# Nanobody recognition of rice thioredoxin Y

A surface made largely of proline, glycine, small aliphatic residues and a few aromatic rings offers a binder few charged side chains to pair with. The binder must match its nonpolar shape while accommodating exposed backbone groups. This is the problem posed by a site on the thioredoxin domain of chloroplastic thioredoxin Y from Oryza sativa subsp. japonica, approached here with a 118-residue nanobody (VHH).

Target sequence: VQAKKQTFSSFDELLEKSEKPVLVDFYATWCGPCQYMVPILQEVSEKLGDKIQVVKIDTEKYTSIANRYQIEALPTFIIFKNGKPCHRFEGALPANQLIQQIESALE

Starting nanobody: EVQLVESGGGLVQPGGSLTLSCAASGFTISTYFMAWYRQAPGKKRELVAGILSEGSAGYMDSVKGRFTISRDNAKNSVYLQMNSLRAEDTAVYYCAAQHLRRRGVQYWGQGTLVTVSS

Co-folded model of the target and the binder:
């Protein structure tokens, strides 16, 4: 899943309108662990299918969003349900651990 | 002083193999994401392979199945085994240590040249 560039209002609208959980990947282009996660996120998105929506936020372009959620480590993942953050974890991780984090938040 | 020192680069024929080594000093790699990047002439530096602190390795598609990254925390070292080398693998290879913070520490080696040519 490829995320579009997000404006502040576009991001809030996406979270409010989504009828399924949204996994947000806060990243930066210079961040090696973030790049490590690209193929992993693709794998996990394929396995979980319609259960989640994946959105990526470039923290250097959208600094106000990154500051609102106090992003201090990259990558940072936040899962939103019904427009509200419900689960948060930081750092690169293997696919099986990412799936575990997502499934825990869906319960 | 923090240093990452790569070694093992050289000239090799297509289909050949090389092992790159990266020795770290001045810090302990055990909690870092360790990675190999490469930069071919006229191209941007790109991630090749990374390995998490707990040992899980990941690879970019261009090298998957041919390259293996490993770490030895006791020797404070990281390795890249490069098999089935191709001309497009010709590049300067850099070792990097990256902390998983937004403004985290990044350390880079000086690079070691790998040339794949007949």
């Amino acid at each position: 899943v490829q995320a579009k560039k997000q404006t502040f209002s576009s991001f809030d609208e996406l979270l409010e309108k989504s009828e399924k959980p949204v996994l947000v990947d806060f990243y930066a282009t210079w961040c090696g662990p973030c790049q490590y996660m690209v193929p992993i996120l693709q794998e996990v998105s394929e396995k979980l299918g319609d259960k989640i929506q994946v959105v990526k936020i470039d923290t250097e372009k959208y600094t106000s969003i990154a500051n609102r959620y106090q992003i201090e480590a990259l990558p940072t993942f936040i899962i939103f349900k019904n427009g509200k953050p419900c689960h948060r974890f930081e750092g690169a991780l293997p696919a099986n651990q990412l799936i575990q984090q997502i499934e825990s938040a869906l319960e | 002083e923090v240093q990452l020192v790569e070694s093992g680069g050289g000239l090799v024929q297509p289909g050949g193999s090389l092992t790159l080594s990266c020795a770290a000093s001045g810090f302990t790699i055990s909690t870092y994401f360790m990675a190999w990047y490469r930069q071919a002439p006229g191209k941007k530096r790109e991630l090749v392979a990374g390995i998490l602190s707990e040992g899980s390795a990941g690879y970019m598609d261009s090298v998957k199945g041919r390259f293996t990254i490993s770490r030895d925390n006791a020797k404070n070292s990281v390795y890249l085994q490069m098999n089935s080398l191709r001309a497009e693998d010709t590049a300067v290879y850099y070792c990097a240590a990256q902390h998983l913070r937004r403004r985290g520490v990044q350390y880079w080696g000086q690079g070691t040249l790998v040339t794949v040519s007949s």

All structures and outcomes here are computed predictions, and none has been checked in the laboratory. Numbering is sequential along each chain and follows no antibody scheme. Residues belong to the nanobody unless assigned to the target. Each variant is made from the running best and compared with it.

## The CDRs around target P33 and Y36

Variant 1, Q98L/L100Y/R101I, is predicted to bind far worse than the starting design. In the original CDR3, Q98 and L100 both rest against target P33, L100 also reaches target G91, and R101 only grazes the target's loops. The variant cannot be placed confidently on the target, so its new contacts are unknown and no single edit can be blamed.

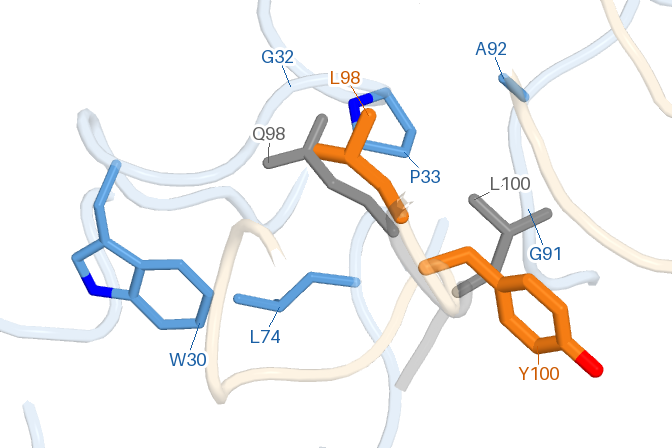
Q98L and L100Y near target W30, P33 and G91, with old side chains in gray, new ones in orange and target residues in blue. Here and below, any dashes link polar atoms that lie close in one sampled model; the text goes by what most predictions agree on, which may be fewer bonds.

Variant 2 introduces G50M/Y59F and is also predicted to bind much worse. These CDR2 positions begin with marginal contacts, G50 to target Y36 and Y59 to target P39. Methionine may need space that glycine leaves free, but without a reliable pose for the variant this remains a guess.

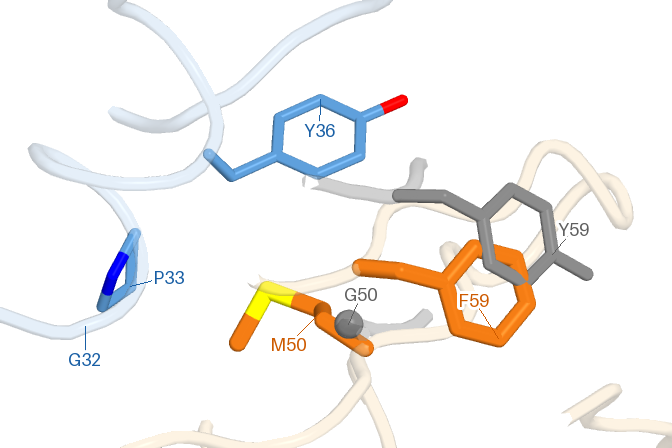
G50M and Y59F with target G32, P33 and Y36.

With F33S/Q98Y, variant 3 is predicted to bind far worse. F33 in CDR1 covers target G32, P33 and Y36, and shares the proline with Q98. Serine removes a broad nonpolar face while tyrosine adds bulk nearby. Either could spoil the fit, and no dependable complex emerges.

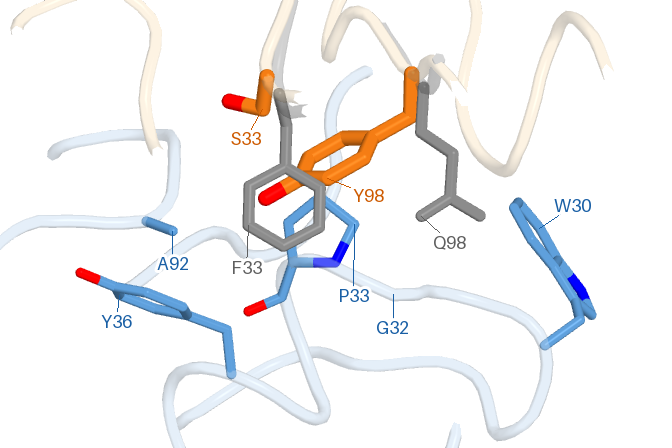
F33S and Q98Y, laid onto the earlier design's pose, near target G32, P33 and Y36.

Variant 4, G58Q/Q98E, is predicted to bind better and becomes the running best. Where G58 in CDR2 hardly reaches target Y36, glutamine lies against target Y36 and I40. E98 keeps the contact with target P33 and adds a hydrogen bond to the backbone of target G32, plausibly because a carboxylate is a good acceptor for an exposed amide. Either edit may contribute, and the gain comes even though M60 leaves target P39 and L100 leaves target P33.

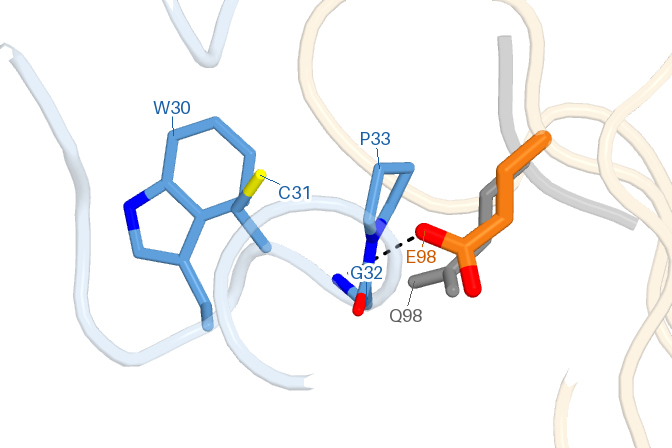
Q98E beside target W30, C31, G32 and P33.

The edits F33L/S56I leave variant 5 predicted to bind far worse. Beforehand, F33 spans target G32, P33 and Y36, and S56 makes a backbone hydrogen bond to target Y36. Afterwards the pose is uncertain. Leucine may be a poor substitute for a flat ring, or branched isoleucine may disturb CDR2.

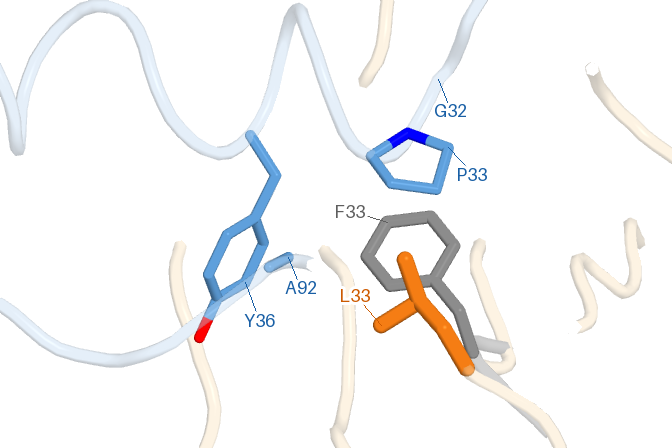
F33L with target G32, P33, Y36 and A92.

## The CDR2 edge and the loops facing CDR3

Variant 6, A57P/R103A, is predicted to bind better, and both edits are carried forward. A57 has a backbone hydrogen bond to target Y36, whereas proline merely brushes that residue. R103 lies against target W30 and forms a salt bridge with target E60, whereas alanine gives up the bridge and contacts target W30 and L74. Q58 also loses target I40. The contacts do not readily explain the gain, although proline may stiffen CDR2 and alanine may let CDR3 settle closer.

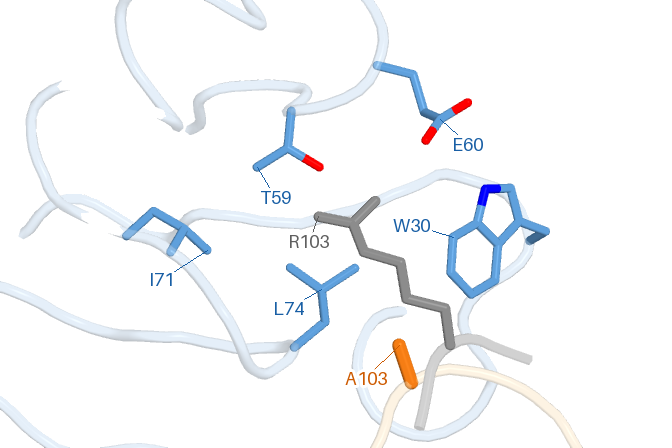
R103A among target W30, E60, I71 and L74.

Variant 7 combines P57A/Q58N/A103M and is predicted to bind far worse. The restored A57 remains marginal at target Y36. N58 keeps target Y36 and hydrogen-bonds to its backbone, but loses the contact that Q58 now makes with target P39. M103 meets target W30 and L74, as alanine does. Shorter reach at 58 or extra bulk at 103 may outweigh the new bond.

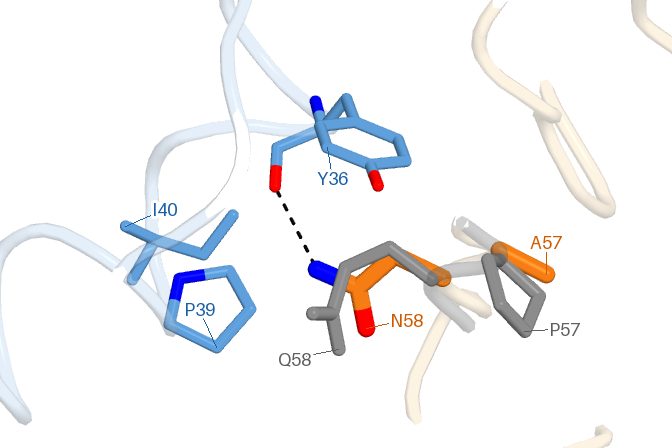
Q58N and P57A near target Y36, P39 and I40.

Variant 8, T28S/S53P/V105L, is predicted to bind better and becomes the running best. None of these positions, one in each CDR, holds a steady contact with the target before or after. Elsewhere, L100 regains target P33, and A103 exchanges target W30 for contact with target A73 and a backbone-to-backbone hydrogen bond with target E72. This suggests an indirect effect through loop shape.

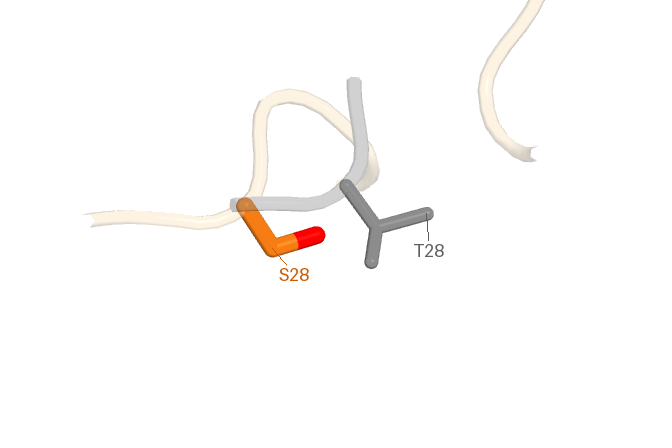
T28S, with no target residue close enough to be drawn.

With Q58L/R101W/R102T, variant 9 is predicted to bind much worse. In the running best, Q58 again lies against target Y36 and I40, while R101 skims target E72 and A73, and R102 skims target E72. The edits remove an amide and two positive charges and add nonpolar bulk. No trustworthy pose results, so the cause is unresolved.

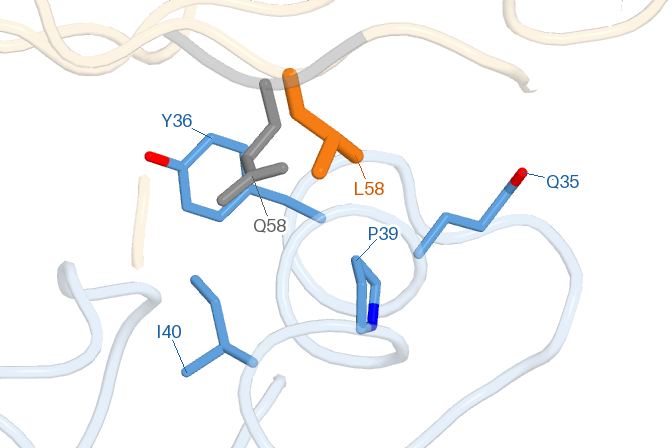
Q58L beside target Q35, Y36, P39 and I40.

Variant 10, E54D/P57A/Q58N, is predicted to bind worse. Position 54 stays at the fringe of target P94 and Q97, and position 57 at the fringe of target Y36. N58 again gains a hydrogen bond to the backbone of target Y36, this time losing target I40. Both asparagine variants fit the idea that glutamine's reach matters, but both also lack P57.

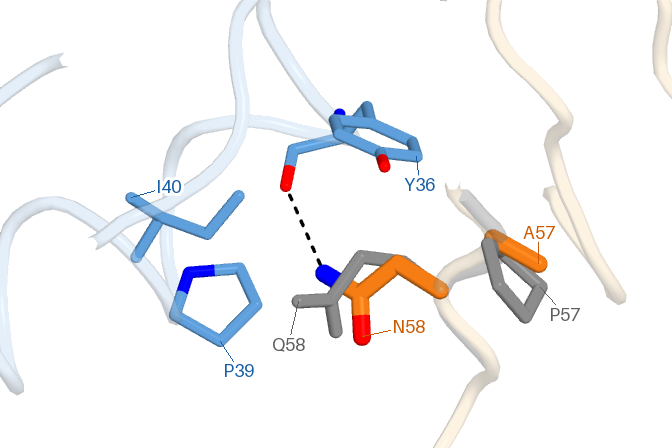
P57A and Q58N with target Y36, P39 and I40.

Variant 11 carries S56G/R102S and is predicted to bind far worse. G56 preserves the backbone hydrogen bond to target Y36. Unlike the peripheral arginine, S102 presses against target P33 and pairs its backbone with that of target L74. Meanwhile A103 loses its bond to target E72 and its contact with target A73. CDR3 may have shifted to a less favorable register, though added flexibility from glycine could also cost.

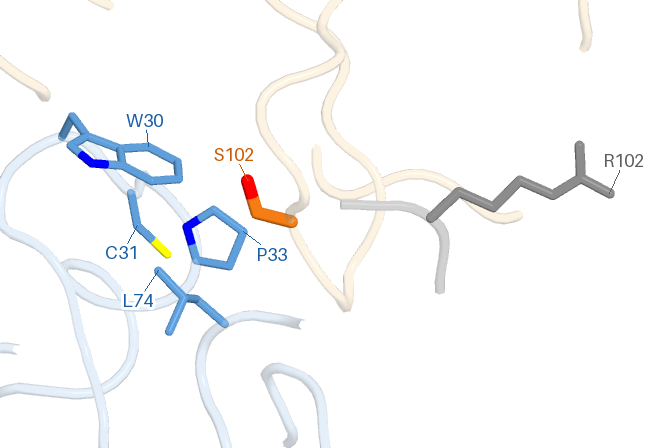
R102S near target W30, P33 and L74, with the old binder laid onto the new pose.

## The center of the interface and its rim

Variant 12, G50L/L52I/Q58F, is predicted to bind far worse. All three positions border target Y36, with L52 also reaching target A92, L93 and P94, and Q58 reaching target I40. Larger side chains at 50 and 58 could crowd the tyrosine, but the variant's placement is too uncertain to show this.

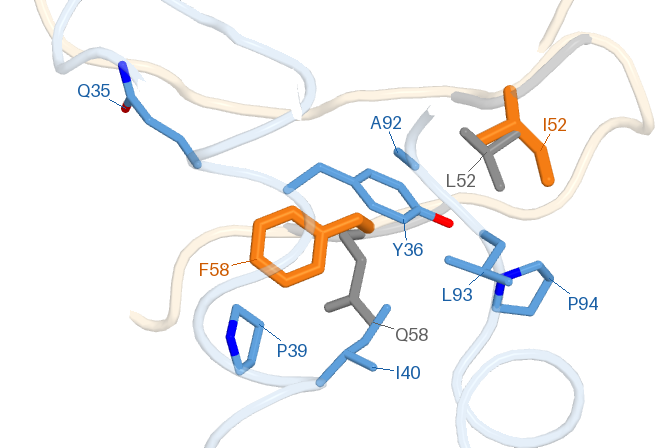
L52I and Q58F, laid onto the earlier design's pose, near target Y36, I40 and P94.

The pair E98Q/A103M leaves variant 13 predicted to bind much worse. Q98 still meets target P33 but lacks the hydrogen bond to target G32. M103 lies against target E72, A73 and L74 but loses alanine's backbone pairing with target E72. Packing therefore seems unable to replace these bonds, although the two edits cannot be separated.

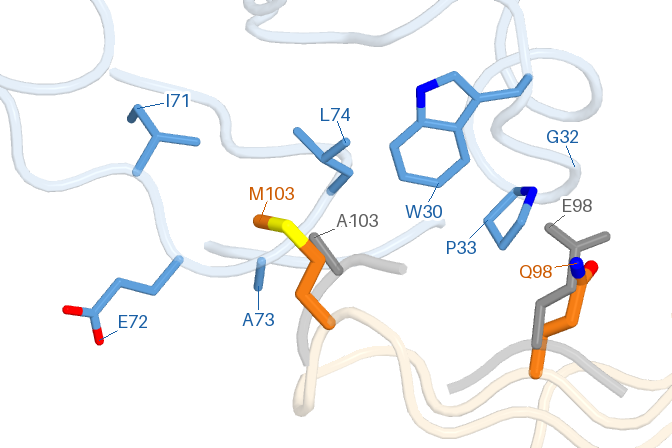
E98Q and A103M with target G32, P33, E72, A73 and L74.

For variant 14, S28T/E54D, predicted binding is essentially unchanged, and the running best stays. Position 28 still has no steady contact, and either acid at 54 only grazes target P94 and Q97. Unless these edits offset each other, this points to S53P or V105L for the gain in variant 8, and to P57A or Q58N for the loss in variant 10.

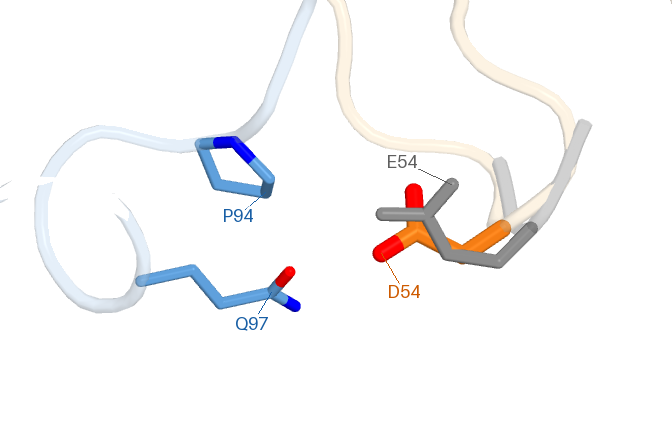
E54D beside target P94 and Q97.

Variant 15, F33K/P57W, is predicted to bind far worse. A flexible, charged chain replaces the ring covering target G32, P33 and Y36, and a large indole replaces the proline at the edge of target Y36. Burial of charge and crowding are both plausible causes, but there is no credible pose to distinguish them.

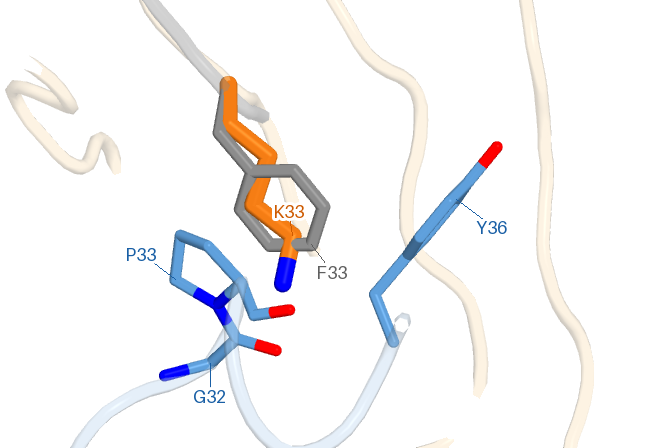
F33K, laid onto the earlier design's pose, with target G32, P33 and Y36.

Variant 16, L52I/R102I, is predicted to bind about as well as the running best and is not adopted. I52 keeps leucine's contacts with target Y36, A92, L93 and P94, and position 102 remains marginal at target E72. This tolerance suggests that the loss in variant 12 owes more to G50L or Q58F.

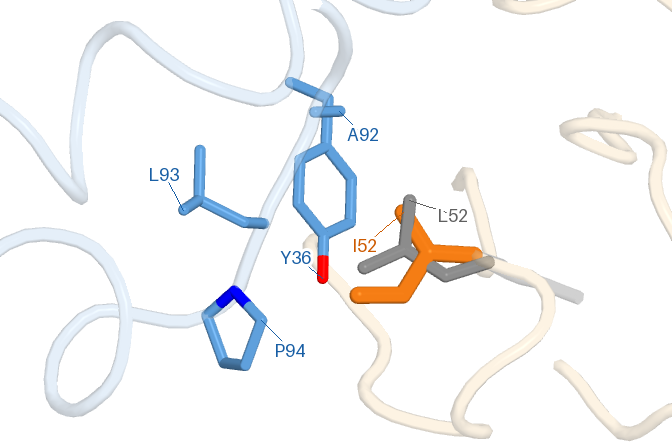
L52I among target Y36, A92, L93 and P94.

## The whole interface

The best design overall is variant 8, which carries T28S/S53P/A57P/G58Q/Q98E/R103A/V105L relative to the start. It is predicted to bind far better than the starting nanobody, and its interface is modelled with confidence.

Final nanobody: EVQLVESGGGLVQPGGSLTLSCAASGFSISTYFMAWYRQAPGKKRELVAGILPEGSPQYMDSVKGRFTISRDNAKNSVYLQMNSLRAEDTAVYYCAAEHLRRAGLQYWGQGTLVTVSS

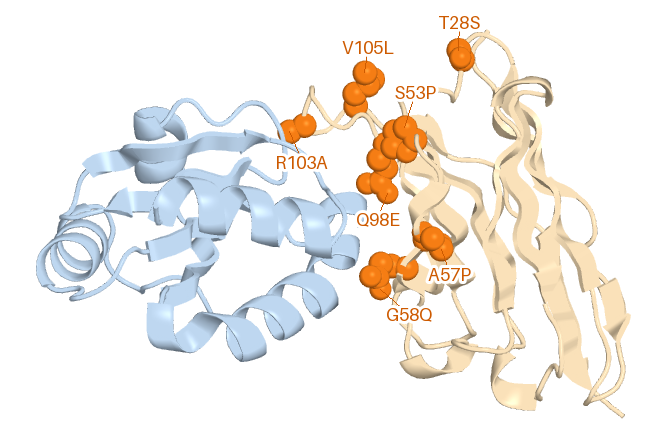
The final complex, with the target in pale blue, the binder in pale orange and side chains that differ from the start as orange spheres.

The predictions favor nonpolar cover around target P33 and Y36, supplied by an aromatic F33, leucine or isoleucine at 52, and L100. Glutamine at 58 extends this cover to target I40, and framework L47 rests on target Q35. They also favor hydrogen bonds involving backbone: E98 and framework Y37 to target G32, S56 to target Y36, and a small A103 paired with target E72. Prolines at 53 and 57 accompany gains, possibly by shaping CDR2.

Designs fare worse in the predictions when they replace F33, enlarge G50, exchange Q58 for asparagine or a hydrophobic residue, or put methionine at 103. Conservative edits at 28 and 54 appear tolerated, as does isoleucine at 102, whereas serine there accompanies altered CDR3 contacts and a large loss. Because every variant combines edits, these positional preferences are inferences. Taken together, they favor preserving the central packing and the backbone pairing of CDR3 over adding bulk or gaining a hydrogen bond at their expense.